Target, a DUF5082 domain-containing protein from Listeria booriae: MDENMLRYANQKRQMESQADFLRGEIQKLQAKVDCLLEQGYTYKKFSMDYEQMIEKSRWKLSQLQSGSSKKIVKSYIDRMDDLYSGNKRRNLFSSINDLLSRVNQEIYRLEILIMEKKQELNTLEISIDNLIFQMRRMEVL

Starting nanobody: QVQLVESGGGLVQAEGSLRLSCLVSGDSSIYFALGWYRQAPGKQREFVARINWDGSTDYADSVRGRFTISKDNSKKTLYLQMGSLQPEDTAVYYCRLYGDSGYWGQGTQVTVSS

Modelled complex:
């Protein structure tokens, strides 16, 4: 009786310690997800700000084309369009999209890890509840 | 600069439905990652749902299959369709824009009576 109660009390303490460790690990993983979401915000904002800058520049050039000296302005606008549609612009946006995709992949990986640890924690909490029930039965007897 | 205003909360019977809205002000804010959190009395604020910049979604296990997050870019509005509501869903629901300092709304109360 006393030997069995001591064993149950030790098991309960070990399980409670592991549960606390799992809660800490889940919290750390959730913080990593938040950090990655903030990184994605930064990359997405940069991409959208750059697109807006390009659209504004093209609009200003088109206003010049609608003025006088249309032939000279059209040649300039055509050269600027070639520059803006070049490989450097395409490579920049492709690189940003790759970064955003990689951020999403890491978030997904971390969410799977969080789900697995939450399942482990839930199983452990059930085992602790069962152990408490067993200990109460022994005290009554 | 960025403002989030929740609405649509209220009192509803168990097994009922409710739709929350969050107006997202700011030029491009609706195109970033957005989410819903909730806080029940005496508990910590917890994640409910998120919609990412590519349109992908994620849900807390406790609401998966019952709640649906969505958005309307033209109305700059984030939605949470809540179905099969239970008393444990009672909480203040918060809209969030994921960013540098964390942008939060004021919250809207949802109360589910049994």
């Amino acid at each position: 009786m006393d030997e069995n109660m001591l064993r149950y009390a030790n098991q309960k303490r070990q399980m409670e310690s592991q549960a606390d460790f799992l809660r800490g690990e889940i919290q750390k993983l959730q913080a990593k997800v938040d950090c990655l979401l903030e990184q994605g915000y930064t990359y997405k904002k940069f991409s959208m700000d750059y697109e807006q800058m390009i659209e504004k520049s093209r609009w200003k050039l088109s206003q010049l084309q609608s003025g006088s000296s249309k032939k000279i302005v059209k040649s300039y606008i055509d050269r600027m369009d070639d520059l803006y549609s070049g490989n450097k612009r395409r490579n920049l946006f492709s690189s940003i999209n790759d970064l955003l995709s990689r951020v999403n992949q890491e978030i997904y990986r971390l969410e799977i890890l969080i789900m697995e640890k939450k399942q482990e924690l839930n199983t452990l909490e059930i085992s602790i509840d069962n152990l408490i029930f067993q200990m109460r039965r022994m005290e009554v007897l | 600069q960025v403002q989030l205003v929740e609405s649509g909360g209220g009192l509803v019977q168990a097994e009922g439905s409710l739709r929350l809205s969050c107006l997202v002000s700011g030029d491009s804010s609706i195109y970033f990652a957005l989410g819903w959190y909730r806080q029940a009395p005496g508990k910590q604020r917890e994640f409910v749902a998120r919609i990412n910049w590519d349109g992908s979604t994620d849900y807390a296990d406790s609401v998966r299959g019952r709640f649906t997050i969505s958005k309307d870019n033209s109305k700059k509005t984030l939605y949470l369709q809540m179905g099969s509501l239970q008393p444990e869903d009672t909480a203040v629901y918060y809209c969030r824009l994921y960013g540098d300092s964390g942008y939060w709304g004021q919250g809207t109360q949802v109360t589910v009576s049994s």

The site is helical and mixes the target's nonpolar and aromatic residues (Leu37, Tyr41, Met48, Leu100) with charged and polar ones (Asp34, Glu38, Lys44, Lys45, Asn104, Glu111). Numbering runs sequentially along each chain, without an antibody scheme. All structures and outcomes are computed, not measured by experiment. Each trial modifies the incumbent, the best binder so far.

## Trial 1

With Phe32Leu + Gly99Leu, predicted association is strongly disfavored relative to the starting design. In CDR1, Phe32 lies against target Tyr41, Lys44, Lys45 and Met48, while CDR3's Gly99 grazes target Glu38 and Tyr41. The variant cannot be placed reliably, and the two substitutions cannot be judged separately.

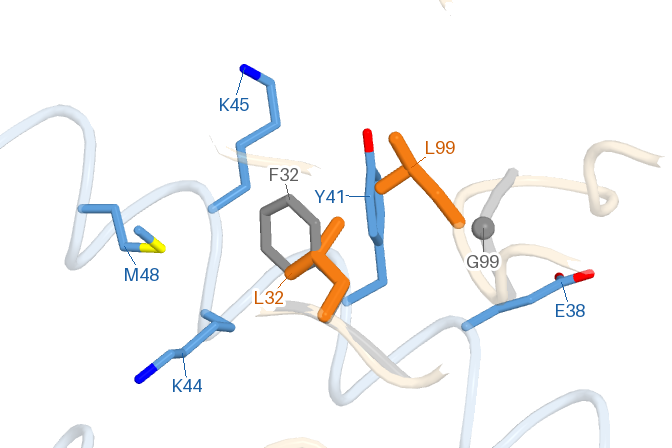
Phe32Leu + Gly99Leu overlaid on the earlier pose near target Glu38, Tyr41 and Met48, with old side chains gray, new ones orange and target residues blue. The close-ups each come from a single predicted structure, whose polar contacts are dashed; only those that persist from model to model count as bonds in the text.

## Trial 2

The Phe32Met + Ala33Val + Arg50Ser variant is predicted to associate far less readily than the incumbent. CDR2's Arg50 rests on target Leu37 and forms a salt bridge with target Glu111, which short, neutral serine cannot reproduce. Valine also adds bulk where Ala33 skims target Leu37. No dependable pose emerges.

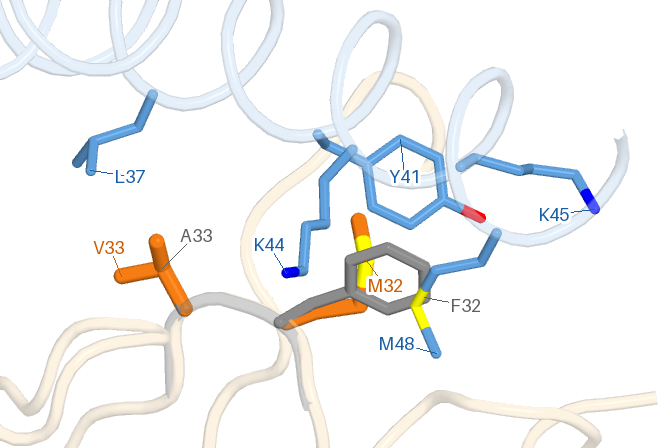
Phe32Met + Ala33Val overlaid on the earlier pose near target Leu37, Tyr41 and Met48.

## Trial 3

Per the model, Phe32Ile + Arg50Gln + Asp58Ser probably lowers affinity sharply. Serine removes the like charge that CDR2's Asp58 holds near target Glu111, but glutamine gives up the neighboring salt bridge, and the ring at 32 goes too. The binding geometry is unresolved.

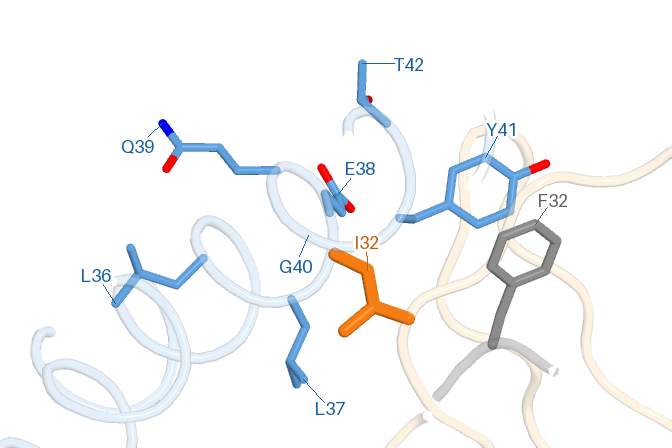
Phe32Ile overlaid on the earlier pose near target Leu37, Gly40 and Tyr41.

## Trial 4

With Arg50Asn + Trp53Phe + Gly99Asn installed, the nanobody is expected to be a much inferior binder. CDR2's Trp53 spans target Leu37, Gly40, Lys44, Leu100, Val103 and Asn104. A smaller ring may cover this patch poorly, but Arg50 is also gone and the variant's position is uncertain.

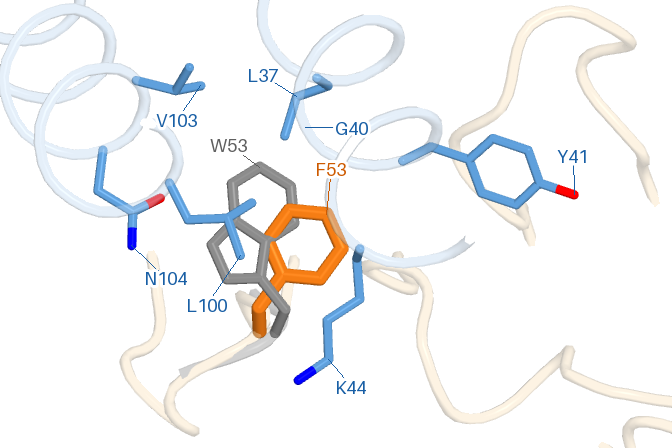
Trp53Phe overlaid on the earlier pose near target Leu37, Leu100 and Asn104.

## Trial 5

The predicted effect of Tyr31Lys + Asp54Leu on binding is an improvement. Position 31 trades contact with target Met48 for a light touch on target Lys44. Position 54 swaps a hydrogen bond to target Asn104 for packing against it, possibly sparing the cost of burying a charge. Trp53 leaves that asparagine and hydrogen-bonds to the backbone of target Leu100, while Leu97 meets target Tyr41. Both substitutions enter the incumbent.

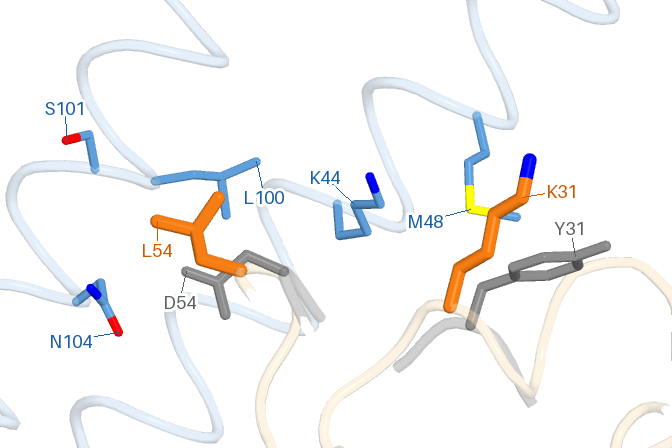
Tyr31Lys + Asp54Leu with target Lys44, Met48, Leu100 and Asn104.

## Trial 6

For Leu54Asn + Tyr98Leu + Gly99Arg, modelled association is heavily disfavored. The variant puts a polar group back beside target Asn104, removes the CDR3 ring lying on target Leu37, and replaces glycine with a long side chain. Without a credible pose, the cause stays open.

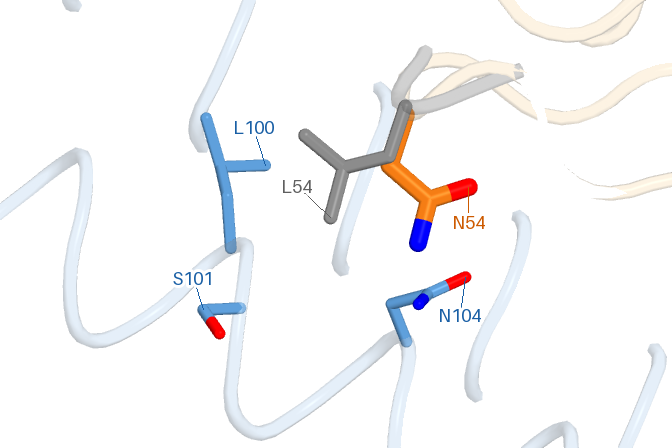
Leu54Asn overlaid on the earlier pose near target Leu100, Ser101 and Asn104.

## Trial 7

The Ser101Gly variant is predicted to associate more readily than the incumbent. Ser101 has no persistent target contact, and glycine only brushes target Glu38. Next door, however, Asp100 gains a backbone hydrogen bond to that glutamate and settles against target Tyr41. Glycine's flexibility plausibly lets CDR3 fit closer. The substitution is kept.

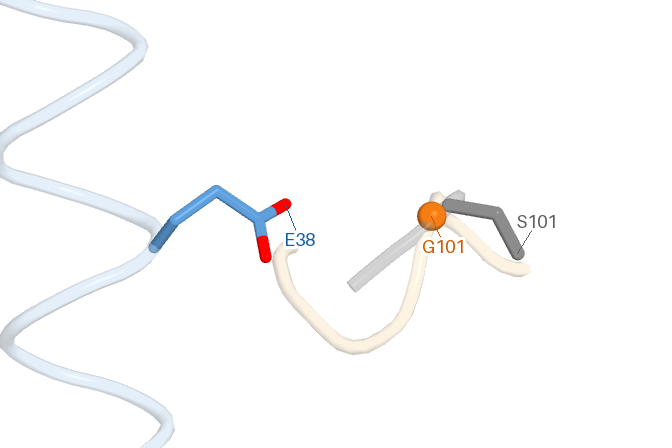
Ser101Gly with target Glu38.

## Trial 8

Per the model, Asp58Leu probably leaves affinity about the same. Leucine retains contact with target Glu111 and removes the like charge, so relieving that repulsion alone apparently gains little. Asp58 stays.

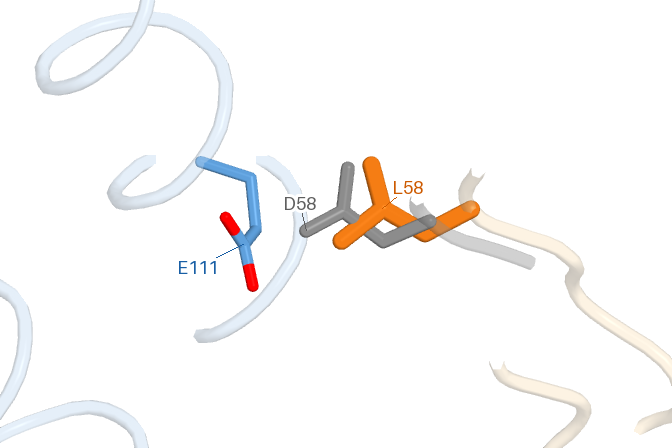
Asp58Leu with target Glu111.

## Trial 9

With Gly99Leu installed, the nanobody is expected to be an inferior binder. Leucine reaches target Tyr41, but Gly99's backbone hydrogen bond to target Glu38 disappears, as do Asp100's contacts with both residues and Leu97's with the tyrosine. Gains elsewhere, including Arg96's salt bridge to target Asp34, do not compensate. The side chain seems to displace the loop, and Gly99 remains.

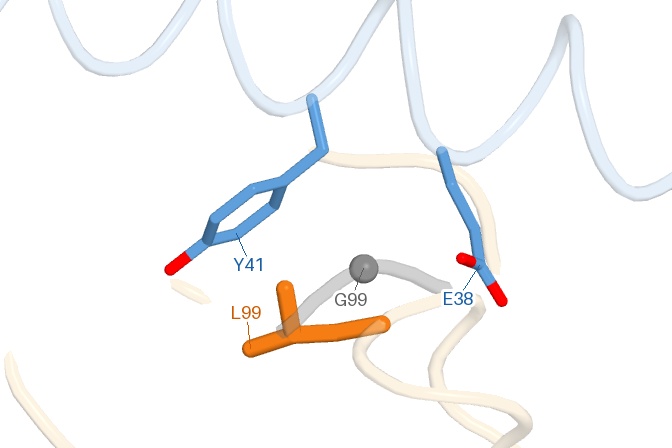
Gly99Leu with target Glu38 and Tyr41.

## Trial 10

The computed effect of Phe32Ala + Gly55Asp + Asp58Lys on binding is an improvement. Lys58 turns the repulsion with target Glu111 into a salt bridge, while Asp55 makes no lasting target contact. Of Phe32's partners, alanine retains only target Tyr41, so the ring is dispensable here. Trp53 now meets that tyrosine and shifts its hydrogen bond from the backbone of target Leu100 to that of target Leu37, which Ala33 also contacts. Ser56 loses a hydrogen bond to target Asn104.

Charge pairing and a closer fit may both contribute, though no substitution is isolated. All three are carried forward.

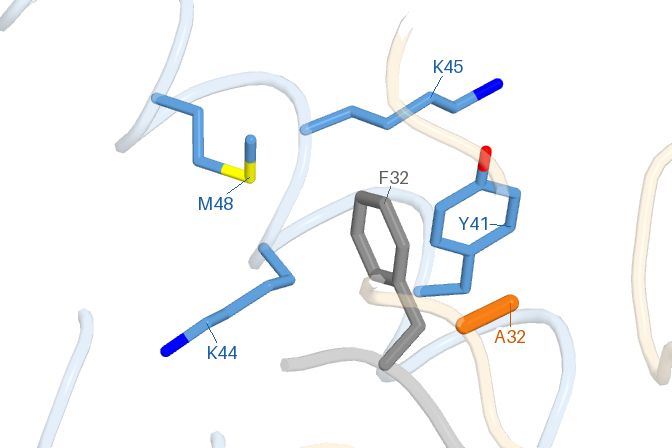
Phe32Ala with target Tyr41, Lys44, Lys45 and Met48.

## Trial 11

For Ala33Arg + Tyr98Phe, predicted association is strongly disfavored, and no stable placement is found. Arginine may crowd the spot where Ala33 meets target Leu37. Phenylalanine removes the hydroxyl from Tyr98, which lies against target Asp34 and Leu37. Either could be responsible.

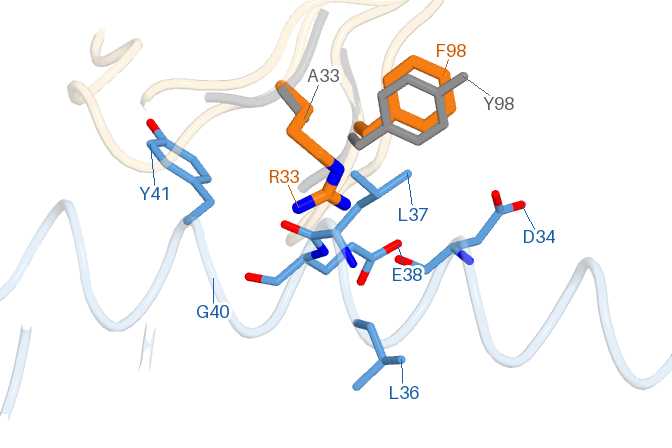
Ala33Arg + Tyr98Phe overlaid on the earlier pose near target Asp34, Leu37 and Tyr41.

## Trial 12

The Arg50Phe variant is predicted to associate far less readily, and its pose is unreliable. This substitution isolates position 50. A ring could in principle cover target Leu37 but cannot pair with target Glu111. Arginine's long, positively charged side chain therefore appears important even with Lys58 present.

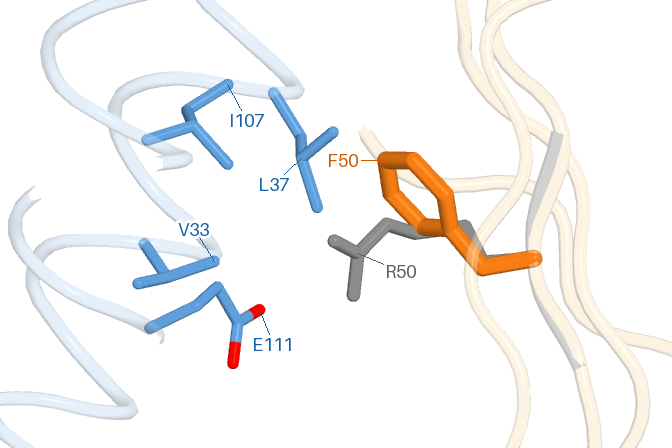
Arg50Phe overlaid on the earlier pose near target Leu37, Ile107 and Glu111.

## Trial 13

Per the model, Ser56Leu + Tyr98Ala probably lowers affinity greatly. Leucine adds bulk where CDR2's Ser56 grazes target Asn104, and alanine strips away the ring covering target Asp34 and Leu37. With the placement in doubt, neither can be singled out.

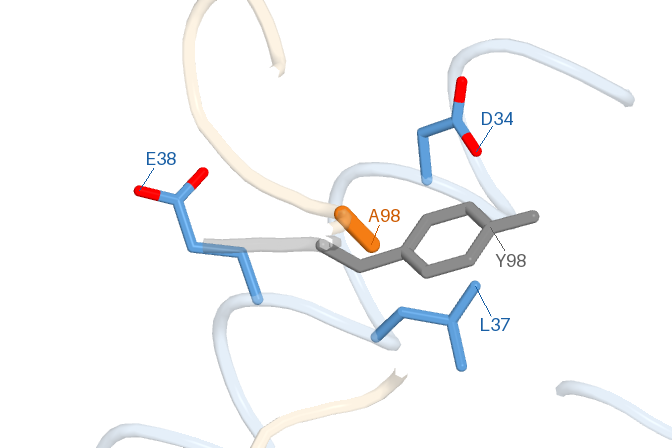
Tyr98Ala with target Asp34, Leu37 and Glu38.

## Trial 14

With Arg50Val + Leu54Met + Tyr98His installed, the nanobody is expected to be a far poorer binder, lacking a well-defined pose. Losing Arg50's bridge to target Glu111 could suffice, so little is learned about methionine beside target Leu100 and Asn104, or histidine beside target Asp34 and Leu37.

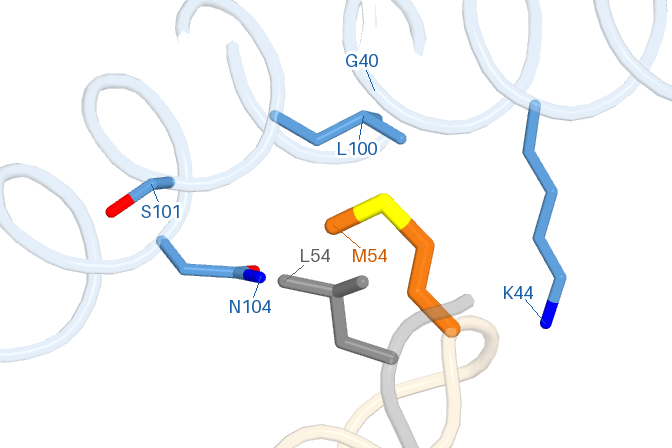
Leu54Met with target Leu100, Ser101 and Asn104.

## Trial 15

The predicted effect of Ser28Asn + Leu54Ala + Asp100His on binding is a reduction. In CDR1, Asn28 still touches target Met48 but lacks Ser28's backbone hydrogen bond to target Tyr41. Alanine gives up most of Leu54's contact with target Leu100 and Asn104, and histidine loses Asp100's salt bridge to target Lys45. Trp53 also reverts to its earlier hydrogen bond. Any of these changes may contribute.

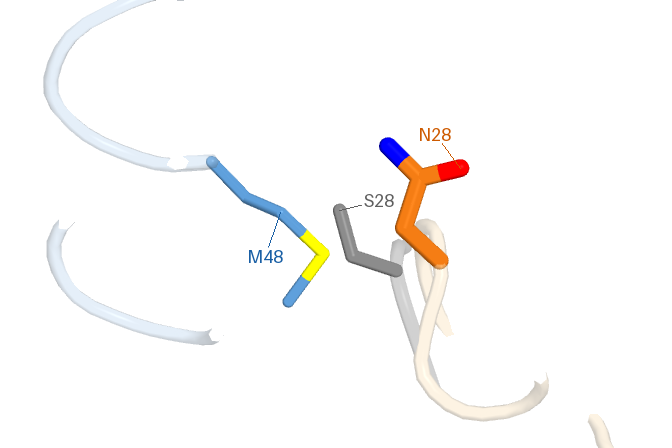
Ser28Asn with target Met48, the old binder overlaid on the new pose.

## Trial 16

For Asp100Gly + Gly101Ser, modelled association is disfavored relative to the incumbent. Glycine forfeits the salt bridge to target Lys45, serine reverses the change from trial 7, and Leu54 slips off target Leu100. Both charge and loop shape plausibly matter. The incumbent stands.

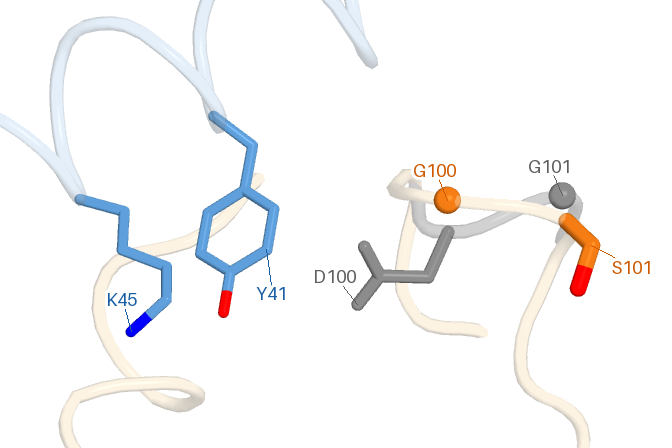
Asp100Gly + Gly101Ser with target Tyr41 and Lys45.

## The resulting design

The best design comes from trial 10 and carries Tyr31Lys + Phe32Ala + Asp54Leu + Gly55Asp + Asp58Lys + Ser101Gly. It is predicted to bind far better than the start, with moderate confidence in the interface.

Final sequence: QVQLVESGGGLVQAEGSLRLSCLVSGDSSIKAALGWYRQAPGKQREFVARINWLDSTKYADSVRGRFTISKDNSKKTLYLQMGSLQPEDTAVYYCRLYGDGGYWGQGTQVTVSS

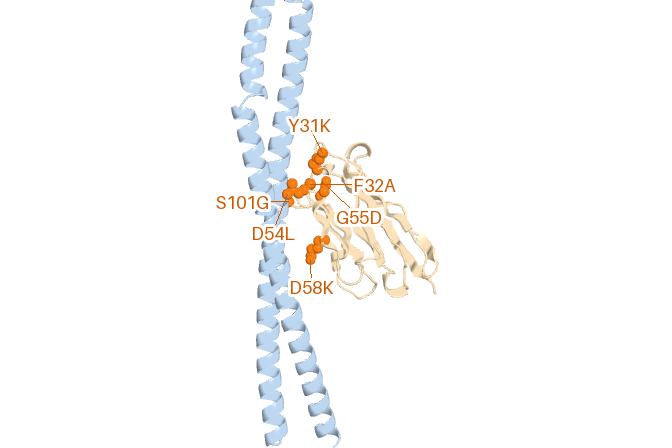
The final complex, target pale blue and binder pale orange, with side chains that differ from the start as orange spheres.

## What the target wants

The predictions favor a nonpolar and aromatic center. Binder Trp53 covers the patch from target Leu37 and Tyr41 to Leu100 and Ile107, supported by Leu54, Tyr98 and small alanines at 32 and 33. These positions are only varied in combination, so their individual requirements remain inferences.

Around that center, the predictions favor complementary charges: binder Arg50 and Lys58 for target Glu111, binder Arg96 for target Asp34, and binder Asp100 for target Lys45. Glycines at binder positions 99 and 101 appear to let CDR3 approach target Glu38.

The clearest things to avoid are replacing Arg50 and adding bulk at 99. Every variant that changes Ala33, Trp53 or Tyr98, or removes Asp100, is also predicted to bind less well, though always with other substitutions present.